# Fitting a minibinder to 2-hydroxychromene-2-carboxylate isomerase

How can a small protein cover an oily patch while accommodating the charges around it? That is the problem posed by this site on 2-hydroxychromene-2-carboxylate isomerase from Alphaproteobacteria, where leucines and a valine lie among lysines and a glutamate. All structures and binding outcomes here are computational predictions, with no assay behind them.

Target sequence: MKKIDFWFSVGSTYTFLTIMRVTPLIKKYDLSLNFYPFNLRKIMTNMQNFPFSSEKKIKLQYMWRDIERRSENYKIGKIKKNINFPIKNSDTANKVAILAKKNNFLLEYLITTYKLWFFENIEPGSVASLQITFNNLNKNLKKYLSLLKKDNIDEIYKENTSLAIKKGIFGSPTFLVNEEVFFGDDRLDDAILFAKKTN

Starting sequence of the 82-residue binder: MSKPAKVTFLFFDDGEAIVFEFDRETRELRIISKEPFEDEDDDNRLIIRDVDKDGNVTSEIEFFDVDEEDVEFMIALFKEDD

The predicted pose of the binder on its target:
């Protein structure tokens, strides 16, 4: 198996493309993906970087058009217009991702959560998103919300974020192969090729 | 092993901070506080806390951009028996 560490933050827009297309790539290339949810917003704040200010409206318009094109090219689907961004519930969404990882349903959670966001404009980590997601997965939402503190989810979230900084991770999605950093969904295929070459 | 004795729901809505309390032993739901607040950043925020028999908060979950339906859903969810 080719090992790739997939670092992501729910609330990242380009991460949608990876989440929606990664399953067939895992099977095709016999990949072993390790998932690391982290707090990208904290990293961006520490760097004093505000990439979506009003002065950067053109870059935001470019981002949404680029995601739209890539979603169509990957046959993921036509995304909704005027998707809510930035999201307010990113911390809850990422903590639930860590919990879903511990309980072996992380990819299903991410797929459902990102579908609701990009196709229905339902914000990740909101009450509505969690209600629909857990109902669709046939999982008891109360049970999992009660586990957030019992399972040290806050500590794991902080540890992943600190480790992301140490490894030079500055965005989502990011792929690590033998500590080599590949930033962006458009670098996923490069990360796979690198994993094949380095055995 | 201490089980939560109560759950509280702090809802910031239209200038008021409203606290609902559900007592797991009596199974009564009561409004225990309604206080004005002025911080617009807290508006439409919901905080859910488990409280043990000694009055300690043992868990806390937070949601932003909630409406009354969301609050009703969460109250109903946390009133369910384990």
């Amino acid at each position: 198996m080719k090992k790739i560490d997939f670092w992501f933050s729910v609330g990242s827009t380009y991460t949608f493309l990876t989440i929606m297309r990664v399953t067939p790539l895992i099977k095709k290339y016999d990949l072993s993906l390790n998932f690391y949810p982290f707090n990208l917003r904290k990293i961006m704040t520490n760097m004093q970087n505000f990439p979506f200010s009003s002065e950067k409206k053109i870059k935001l318009q470019y981002m949404w058009r680029d995601i739209e094109r890539r979603s169509e090219n990957y046959k993921i689907g036509k995304i909704k217009k005027n998707i809510n961004f930035p999201i307010k519930n990113s911390d809850t969404a990422n903590k639930v991702a860590i919990l879903a990882k511990k309980n072996n349903f992380l990819l299903e959670y991410l797929i459902t959560t990102y579908k609701l966001w990009f196709f229905e404009n339902i914000e990740p980590g909101s009450v509505a998103s969690l209600q629909i997601t857990f109902n669709n997965l046939n999982k008891n939402l109360k049970k999992y919300l009660s586990l957030l503190k019992k399972d040290n989810i806050d500590e794991i979230y902080k540890e992943n974020t600190s480790l992301a900084i140490k490894k030079g991770i500055f965005g989502s999605p990011t792929f690590l192969v033998n500590e080599e950093v590949f930033f962006g969904d458009d670098r996923l295929d490069d990360a796979i090729l690198f994993a094949k070459k380095t055995n | 092993m201490s089980k939560p004795a109560k759950v509280t729901f702090l809802f910031f809505d239209d200038g008021e901070a409203i606290v609902f309390e559900f007592d797991r032993e009596t199974r009564e739901l009561r409004i225990i506080s309604k206080e004005p607040f002025e911080d617009e950043d807290d508006d439409n925020r919901l905080i859910i806390r488990d409280v043990d028999k000694d009055g300690n908060v043992t868990s806390e979950i937070e949601f932003f951009d909630v409406d009354e339906e969301d609050v009703e859903f969460m109250i109903a969810l946390f009133k369910e028996d384990d």

The binder's fifth strand brings I61 against target L145 and L148, and F63 against target S126, V127 and L130. Its helix adds F73, M74, L77 and F78 along target V127, L141 and L145, while binder D65 and D82 form salt bridges with target K88 and K142.

Mutations always refer to the binder. Each variant is built on the current lead, initially the starting design, and compared with it.

## The helix end and the hydrophobic patch

What does F78Y+D81W do to complex formation?

Result: It is predicted to be about unaffected, so the lead stays. In the binder's helix, F78 rests against target L145, whereas tyrosine only grazes K142, L145 and K149. Binder M74 also loses L145. Loop position 81 merely brushes target K142 with either side chain, so the larger ring finds little to cover.

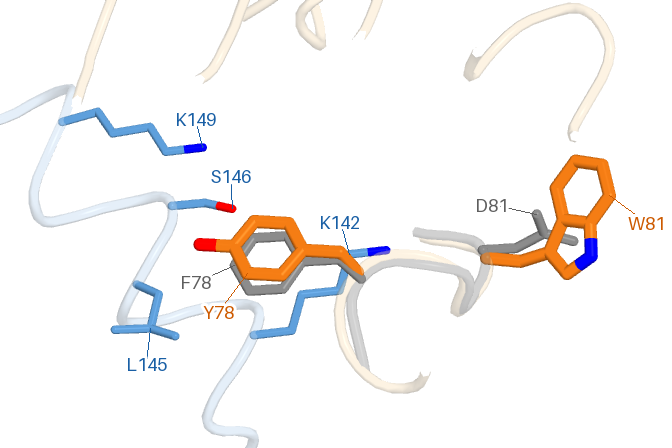
F78Y+D81W near target K142, L145, S146 and K149, with old side chains gray, new ones orange and target residues blue. These views use one predicted model apiece and draw its polar contacts as dashes; some don't hold up in repeat predictions, and the text doesn't count them.

Does F37Y+E80A improve complementarity with the target?

Result: Yes, predicted binding improves, and this variant becomes the lead. Loop position 37 has no lasting target contact before or after. Loop position 80 hydrogen-bonds to target K142 through its backbone, which alanine does too. These contacts do not explain the gain, and neither mutation can be credited alone.

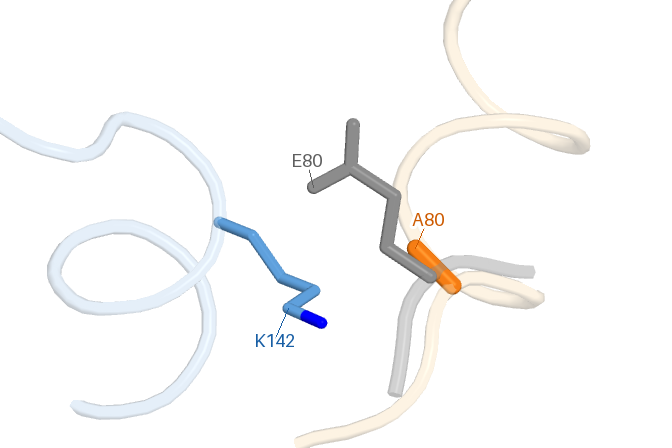
E80A beside target K142.

How would you characterise binding with S2Y+F63H?

Result: Predicted binding is severely impaired, and the variant is dropped. No reliable bound arrangement emerges. Binder S2 sits in a loop without a stable target contact, while F63 lies against target S126, V127 and L130. Putting a smaller, polar ring on that largely oily surface is the likelier cause, although both mutations come together.

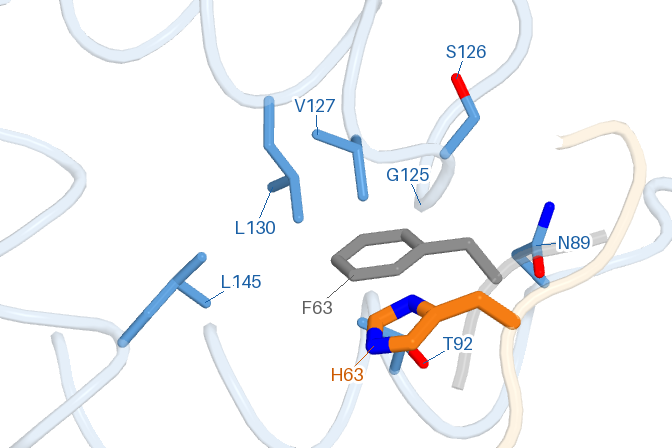
F63H amid target residues including T92, S126, V127, L130 and L145.

## Strands and loops around the rim

What outcome do you predict for S59G?

Result: Complex formation is predicted to be favoured, and S59G joins the lead. On the fifth strand, serine touches target K149 and hydrogen-bonds to its backbone. Glycine hardly reaches that residue, but binder F78 gains contact with target K142. Removing the side chain may let the binder settle more comfortably, outweighing the lost hydrogen bond.

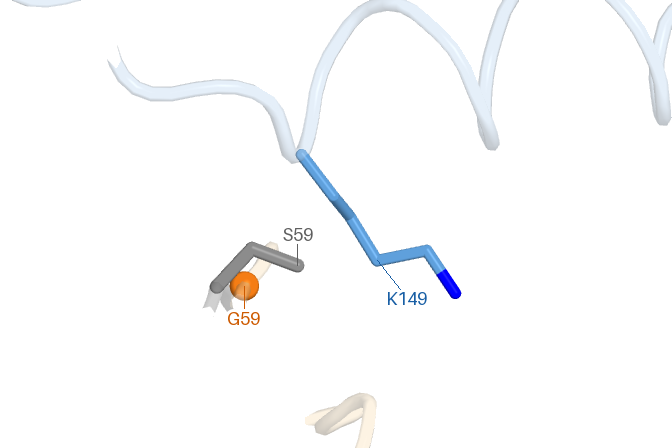
S59G beside target K149.

Does E60K make the interface more complementary?

Result: No, modelled binding is essentially unchanged, and the lead keeps E60. Glutamate and lysine at this strand position both just skim target K149. Reversing a charge near a lysine might seem costly, but the side chain is probably too loosely engaged to matter.

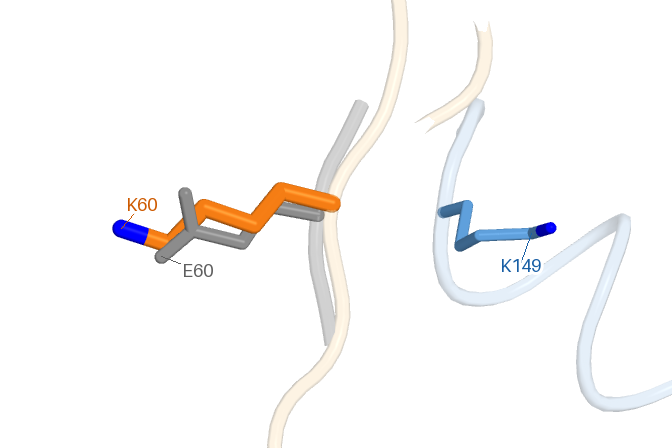
E60K near target K149.

What is the binding outcome of S33A?

Result: Predicted binding is about the same, and the mutation is not kept. Position 33, on the third strand, has no sustained target contact as serine or alanine, so removing its hydroxyl costs the interface no evident interaction.

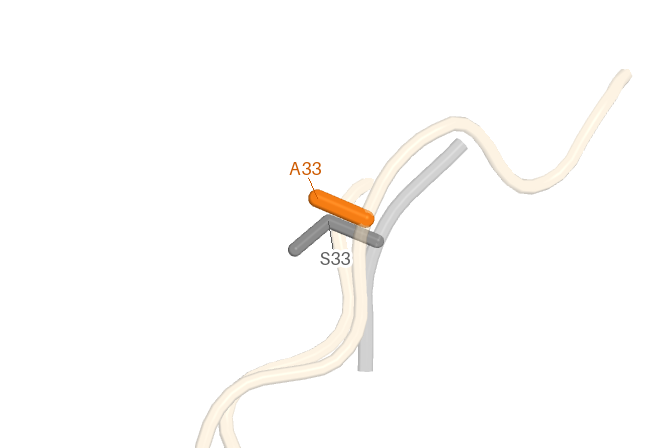
S33A, with no target residue close enough to be drawn.

How does I18T+D65N affect complex formation?

Result: It is predicted to be favoured, and both mutations enter the lead. Position 18, on the second strand, stays clear of the target. Loop residue D65 forms a salt bridge with target K88 but also lies near the negative E123. Neutral asparagine gives up the bridge and hydrogen-bonds to E123. Turning repulsion into a polar contact plausibly explains the gain, though I18T may contribute.

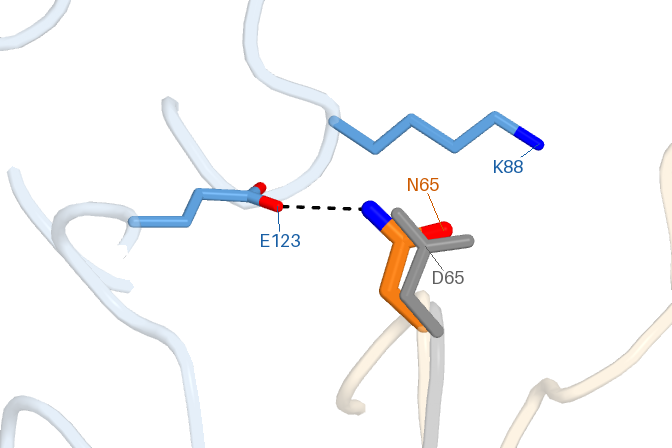
D65N with target K88 and E123.

## The lysine partners and the helix face

Does D50N+N65L improve the fit to the target?

Result: No, predicted binding worsens, and the lead stands. In the lead, D50 on the fourth strand forms a salt bridge with target K149. Asparagine keeps contact but offers only a hydrogen bond. Leucine at 65 leans against target K88 and cannot hydrogen-bond to E123.

Elsewhere, binder F63 gains target S126, but F78 loses K142, and binder E62 approaches the like-charged target D91. Either weakened polar pairing could underlie the decline.

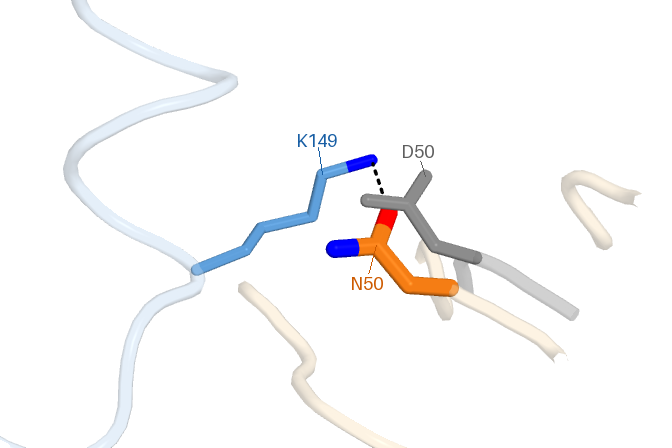
D50N beside target K149.

How would you describe binding with L77M?

Result: Modelled binding is about unchanged, so leucine stays. Both helix side chains nestle against target L141 and K142. Methionine adds a backbone hydrogen bond to K142, and binder I61 gains target L145, without a clear benefit. This position appears to accept another nonpolar side chain of similar size.

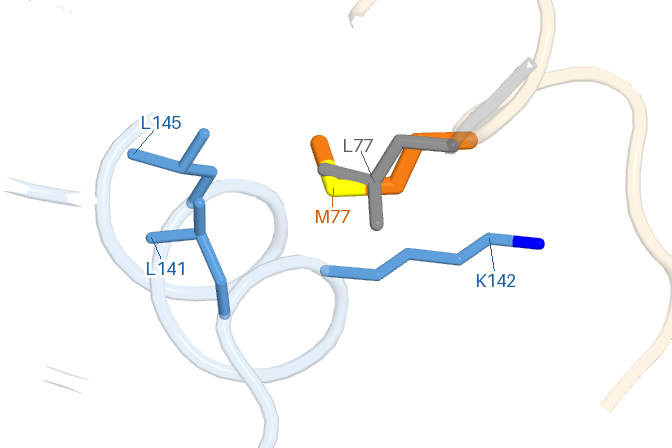
L77M with target L141, K142 and L145.

What do you predict for complex formation with D50E+F64L?

Result: It is predicted to be strongly disfavoured, and neither mutation is kept. Glutamate at 50 preserves the charge, yet trades the salt bridge with target K149 for a hydrogen bond to S146. On the fifth strand, leucine at 64 keeps contact with target K88 and the backbone bond to N89, but loses the ring's packing against N89.

Binder I61 and F78 lose target K149, and F63 loses T92. New contacts of I61, F63 and N65 with target L145, S126 and K88, respectively, apparently fail to compensate. Even conservative substitutions can shift an interface.

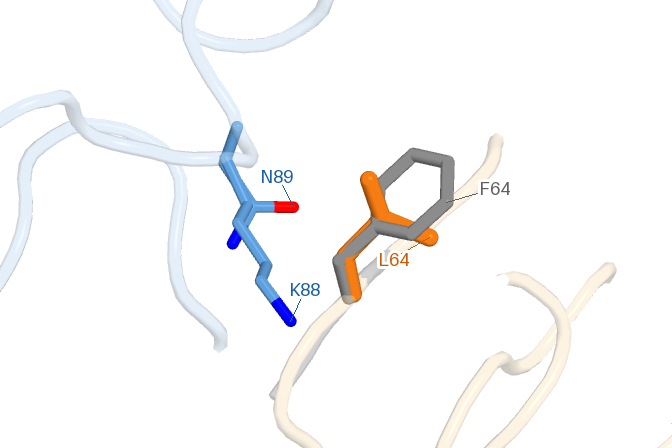
F64L with target K88 and N89.

Does F63S+L77K give better complementarity?

Result: No, predicted binding is far worse, with no dependable placement on the target, and the lead stays. In the lead, F63 covers target T92, V127, L130 and L145, a surface serine is too small to span. Lysine at 77 would bring positive charge to target L141 and K142, where leucine lies. Either change could be damaging.

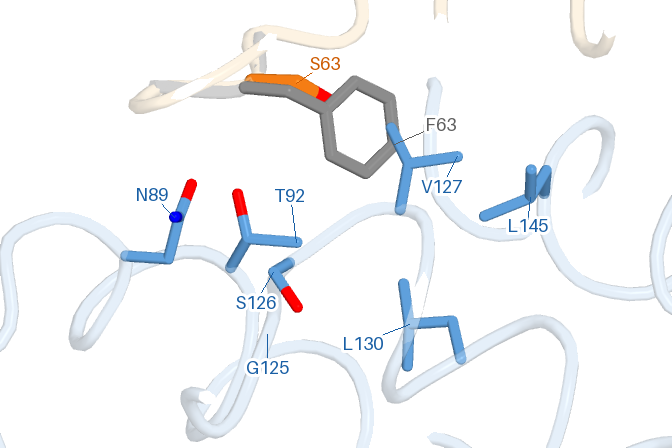
F63S overlaid on the earlier design's pose, amid target residues including T92, V127, L130 and L145.

How would you characterise the outcome of M74L+D82M?

Result: Predicted binding is impaired, and the variant is set aside. Helix residue M74 fits against target V127 and L145, which the shorter, branched leucine scarcely reaches. At the binder's tail, methionine at 82 forfeits the salt bridge with target K142. Binder D81 gains contact with K142, but A80 loses its backbone bond there. Looser packing and lost charge pairing may both contribute.

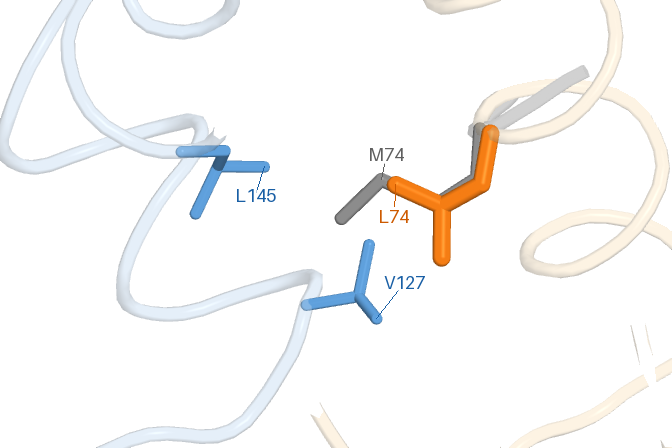
M74L with target V127 and L145.

## The fifth strand and its neighbours

What happens to complex formation with D50Q+F63T?

Result: It is predicted to be heavily disfavoured, and the lead is retained. The modelled binder finds no trustworthy position. Glutamine lacks the charge that D50 pairs with target K149, and threonine offers a short, partly polar side chain where F63 spans target V127, L130 and L145. The two effects cannot be separated.

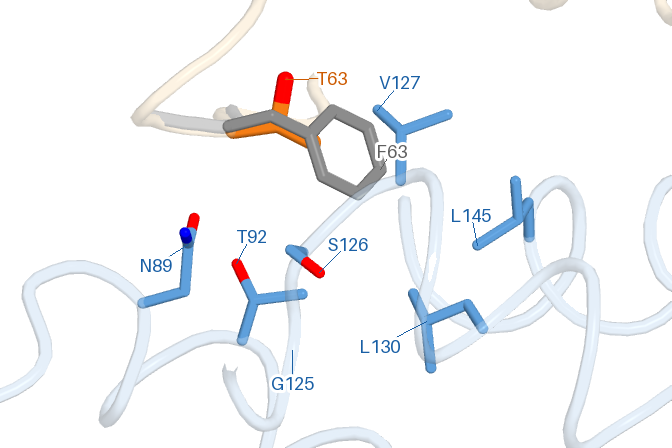
F63T overlaid on the earlier design's pose, with target residues including T92, V127, L130 and L145.

Does F64I+L77H improve the match between the surfaces?

Result: No, predicted binding worsens sharply, leaving no credible bound model, so both mutations are discarded. Isoleucine replaces the flat ring lying against target K88 and N89, and histidine replaces the leucine against L141 and K142. The first may fit poorly and the second may be too polar, but neither is tested alone.

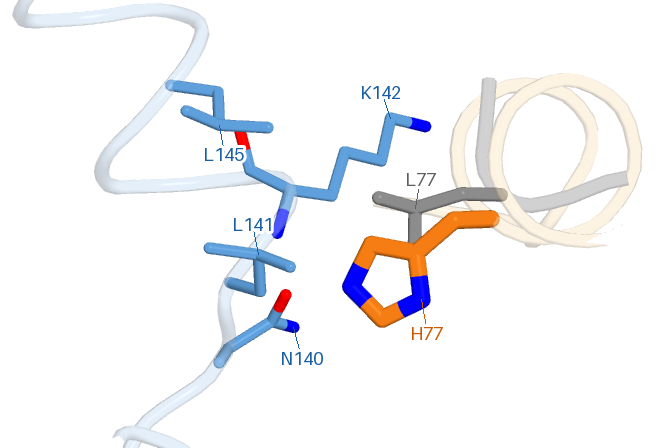
L77H with target N140, L141, K142 and L145.

What binding outcome follows from E60L+E62D?

Result: Binding is predicted to be roughly unchanged, and the lead stays. Position 60 still only skims target K149. Its strand neighbour at 62 hydrogen-bonds to target T92 through the backbone, which a shorter side chain preserves. Binder F63 loses target T92 and L145 but gains S126, while I61 gains L145, a rearrangement with little net effect.

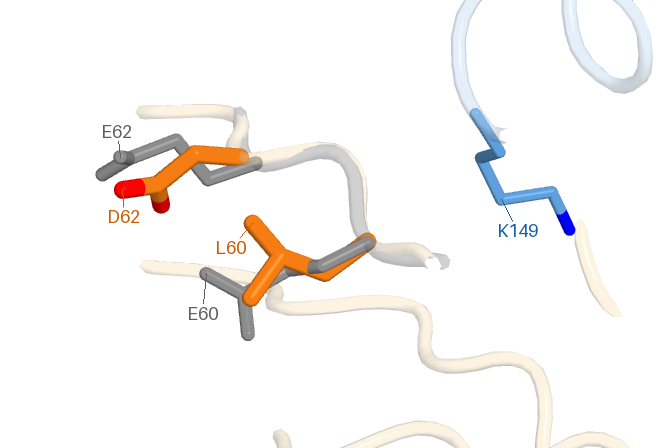
E60L+E62D with target K149.

What do you predict M1I+F63P does to complex formation?

Result: It is predicted to be strongly disfavoured, with no convincing docked arrangement, and the variant is dropped. In the lead, the terminal M1 touches target L147 and K150. Proline at 63 removes the ring covering target V127 and L130 and, lacking a backbone NH, may also distort the strand. M1I's share is unknown.

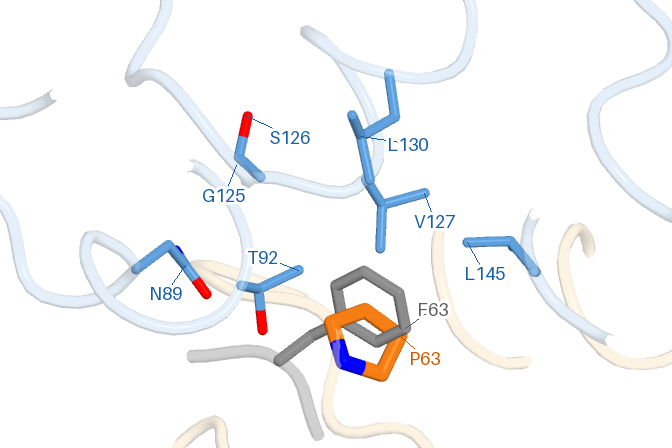
F63P overlaid on the earlier design's pose, among target residues including T92, V127, L130 and L145.

Does M1L+F63Y improve complementarity?

Result: No, predicted binding is much worse, and the lead holds. Leucine at 1 loses methionine's contacts with target L147 and K150. Tyrosine at 63 keeps target T92 and V127 but loses L130 and L145, and binder F78 also loses L145. The added hydroxyl may be hard to accommodate among leucines, though M1L could contribute.

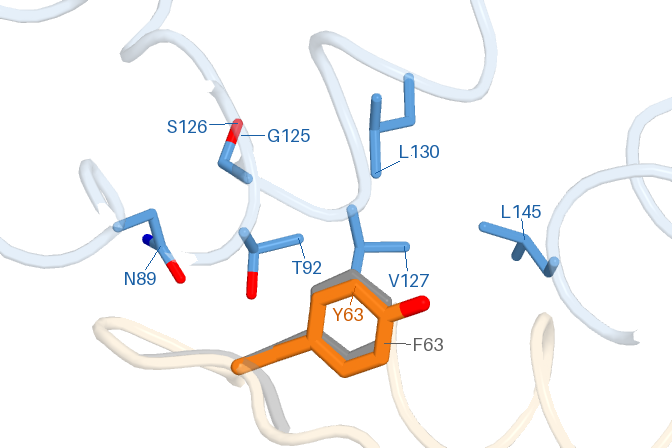
F63Y amid target residues including T92, V127, L130 and L145.

How would you characterise binding with D50E+F73M?

Result: Predicted binding is greatly impaired, and neither mutation is adopted. Glutamate at 50 again exchanges target K149 for S146. Helix residue F73 spans target V127, Q131 and L141, whereas methionine retains only Q131. Binder I61 shifts from target K149 to L145, and F63 gains S126 but loses T92 and L145. Both the missing bridge and reduced hydrophobic cover are plausible causes.

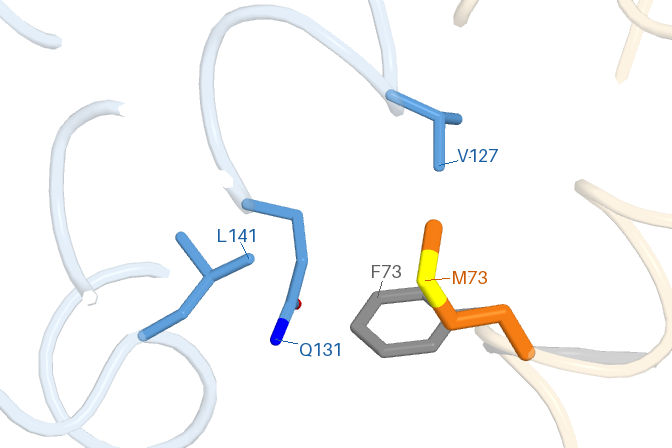
F73M with target V127, Q131 and L141.

## The whole interface

The best design carries I18T+F37Y+S59G+E80A+D65N. It is predicted to bind far better than the start, and its interface is modelled with confidence.

Final sequence: MSKPAKVTFLFFDDGEATVFEFDRETRELRIISKEPYEDEDDDNRLIIRDVDKDGNVTGEIEFFNVDEEDVEFMIALFKADD

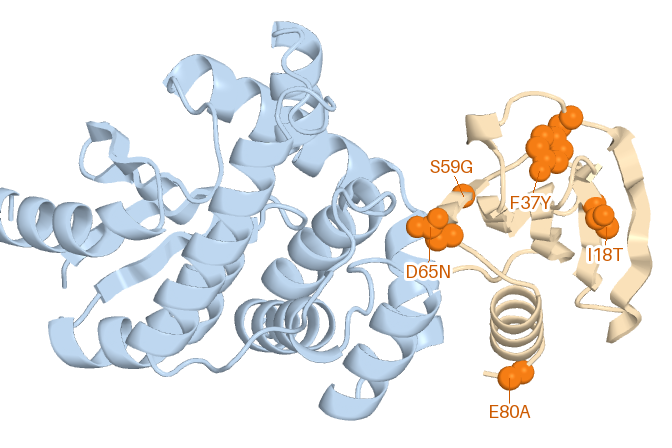
The final complex, with the target pale blue, the binder pale orange and side chains that differ from the start shown as orange spheres.

So what does this target want? The predictions favour close nonpolar cover of target V127, L130, L141 and L145, supplied by binder F63, F73, M74, F78 and leucine or methionine at 77. Binder I61 extends that cover to target L148, and F64 lies against K88 and N89. Phenylalanine at 63 has the most consistent support: every variant replacing it fares far worse in the models, although each carries a second mutation.

At the rim, the predictions favour aspartate at binder position 50 for target K149, aspartate at 82 for K142, and a neutral hydrogen-bonding side chain at 65 for E123. Glycine at 59 is the only gain traced to a single mutation. Binder positions 62 and 80 bond through their backbones and tolerate the smaller side chains tried, while 33 and 60 appear permissive.

The predictions argue against shrinking the aromatic side chains at 63, 64 and 73, putting polar groups at 63 or 77, and lengthening or neutralising D50. These warnings rest on paired mutations, so each remains an inference.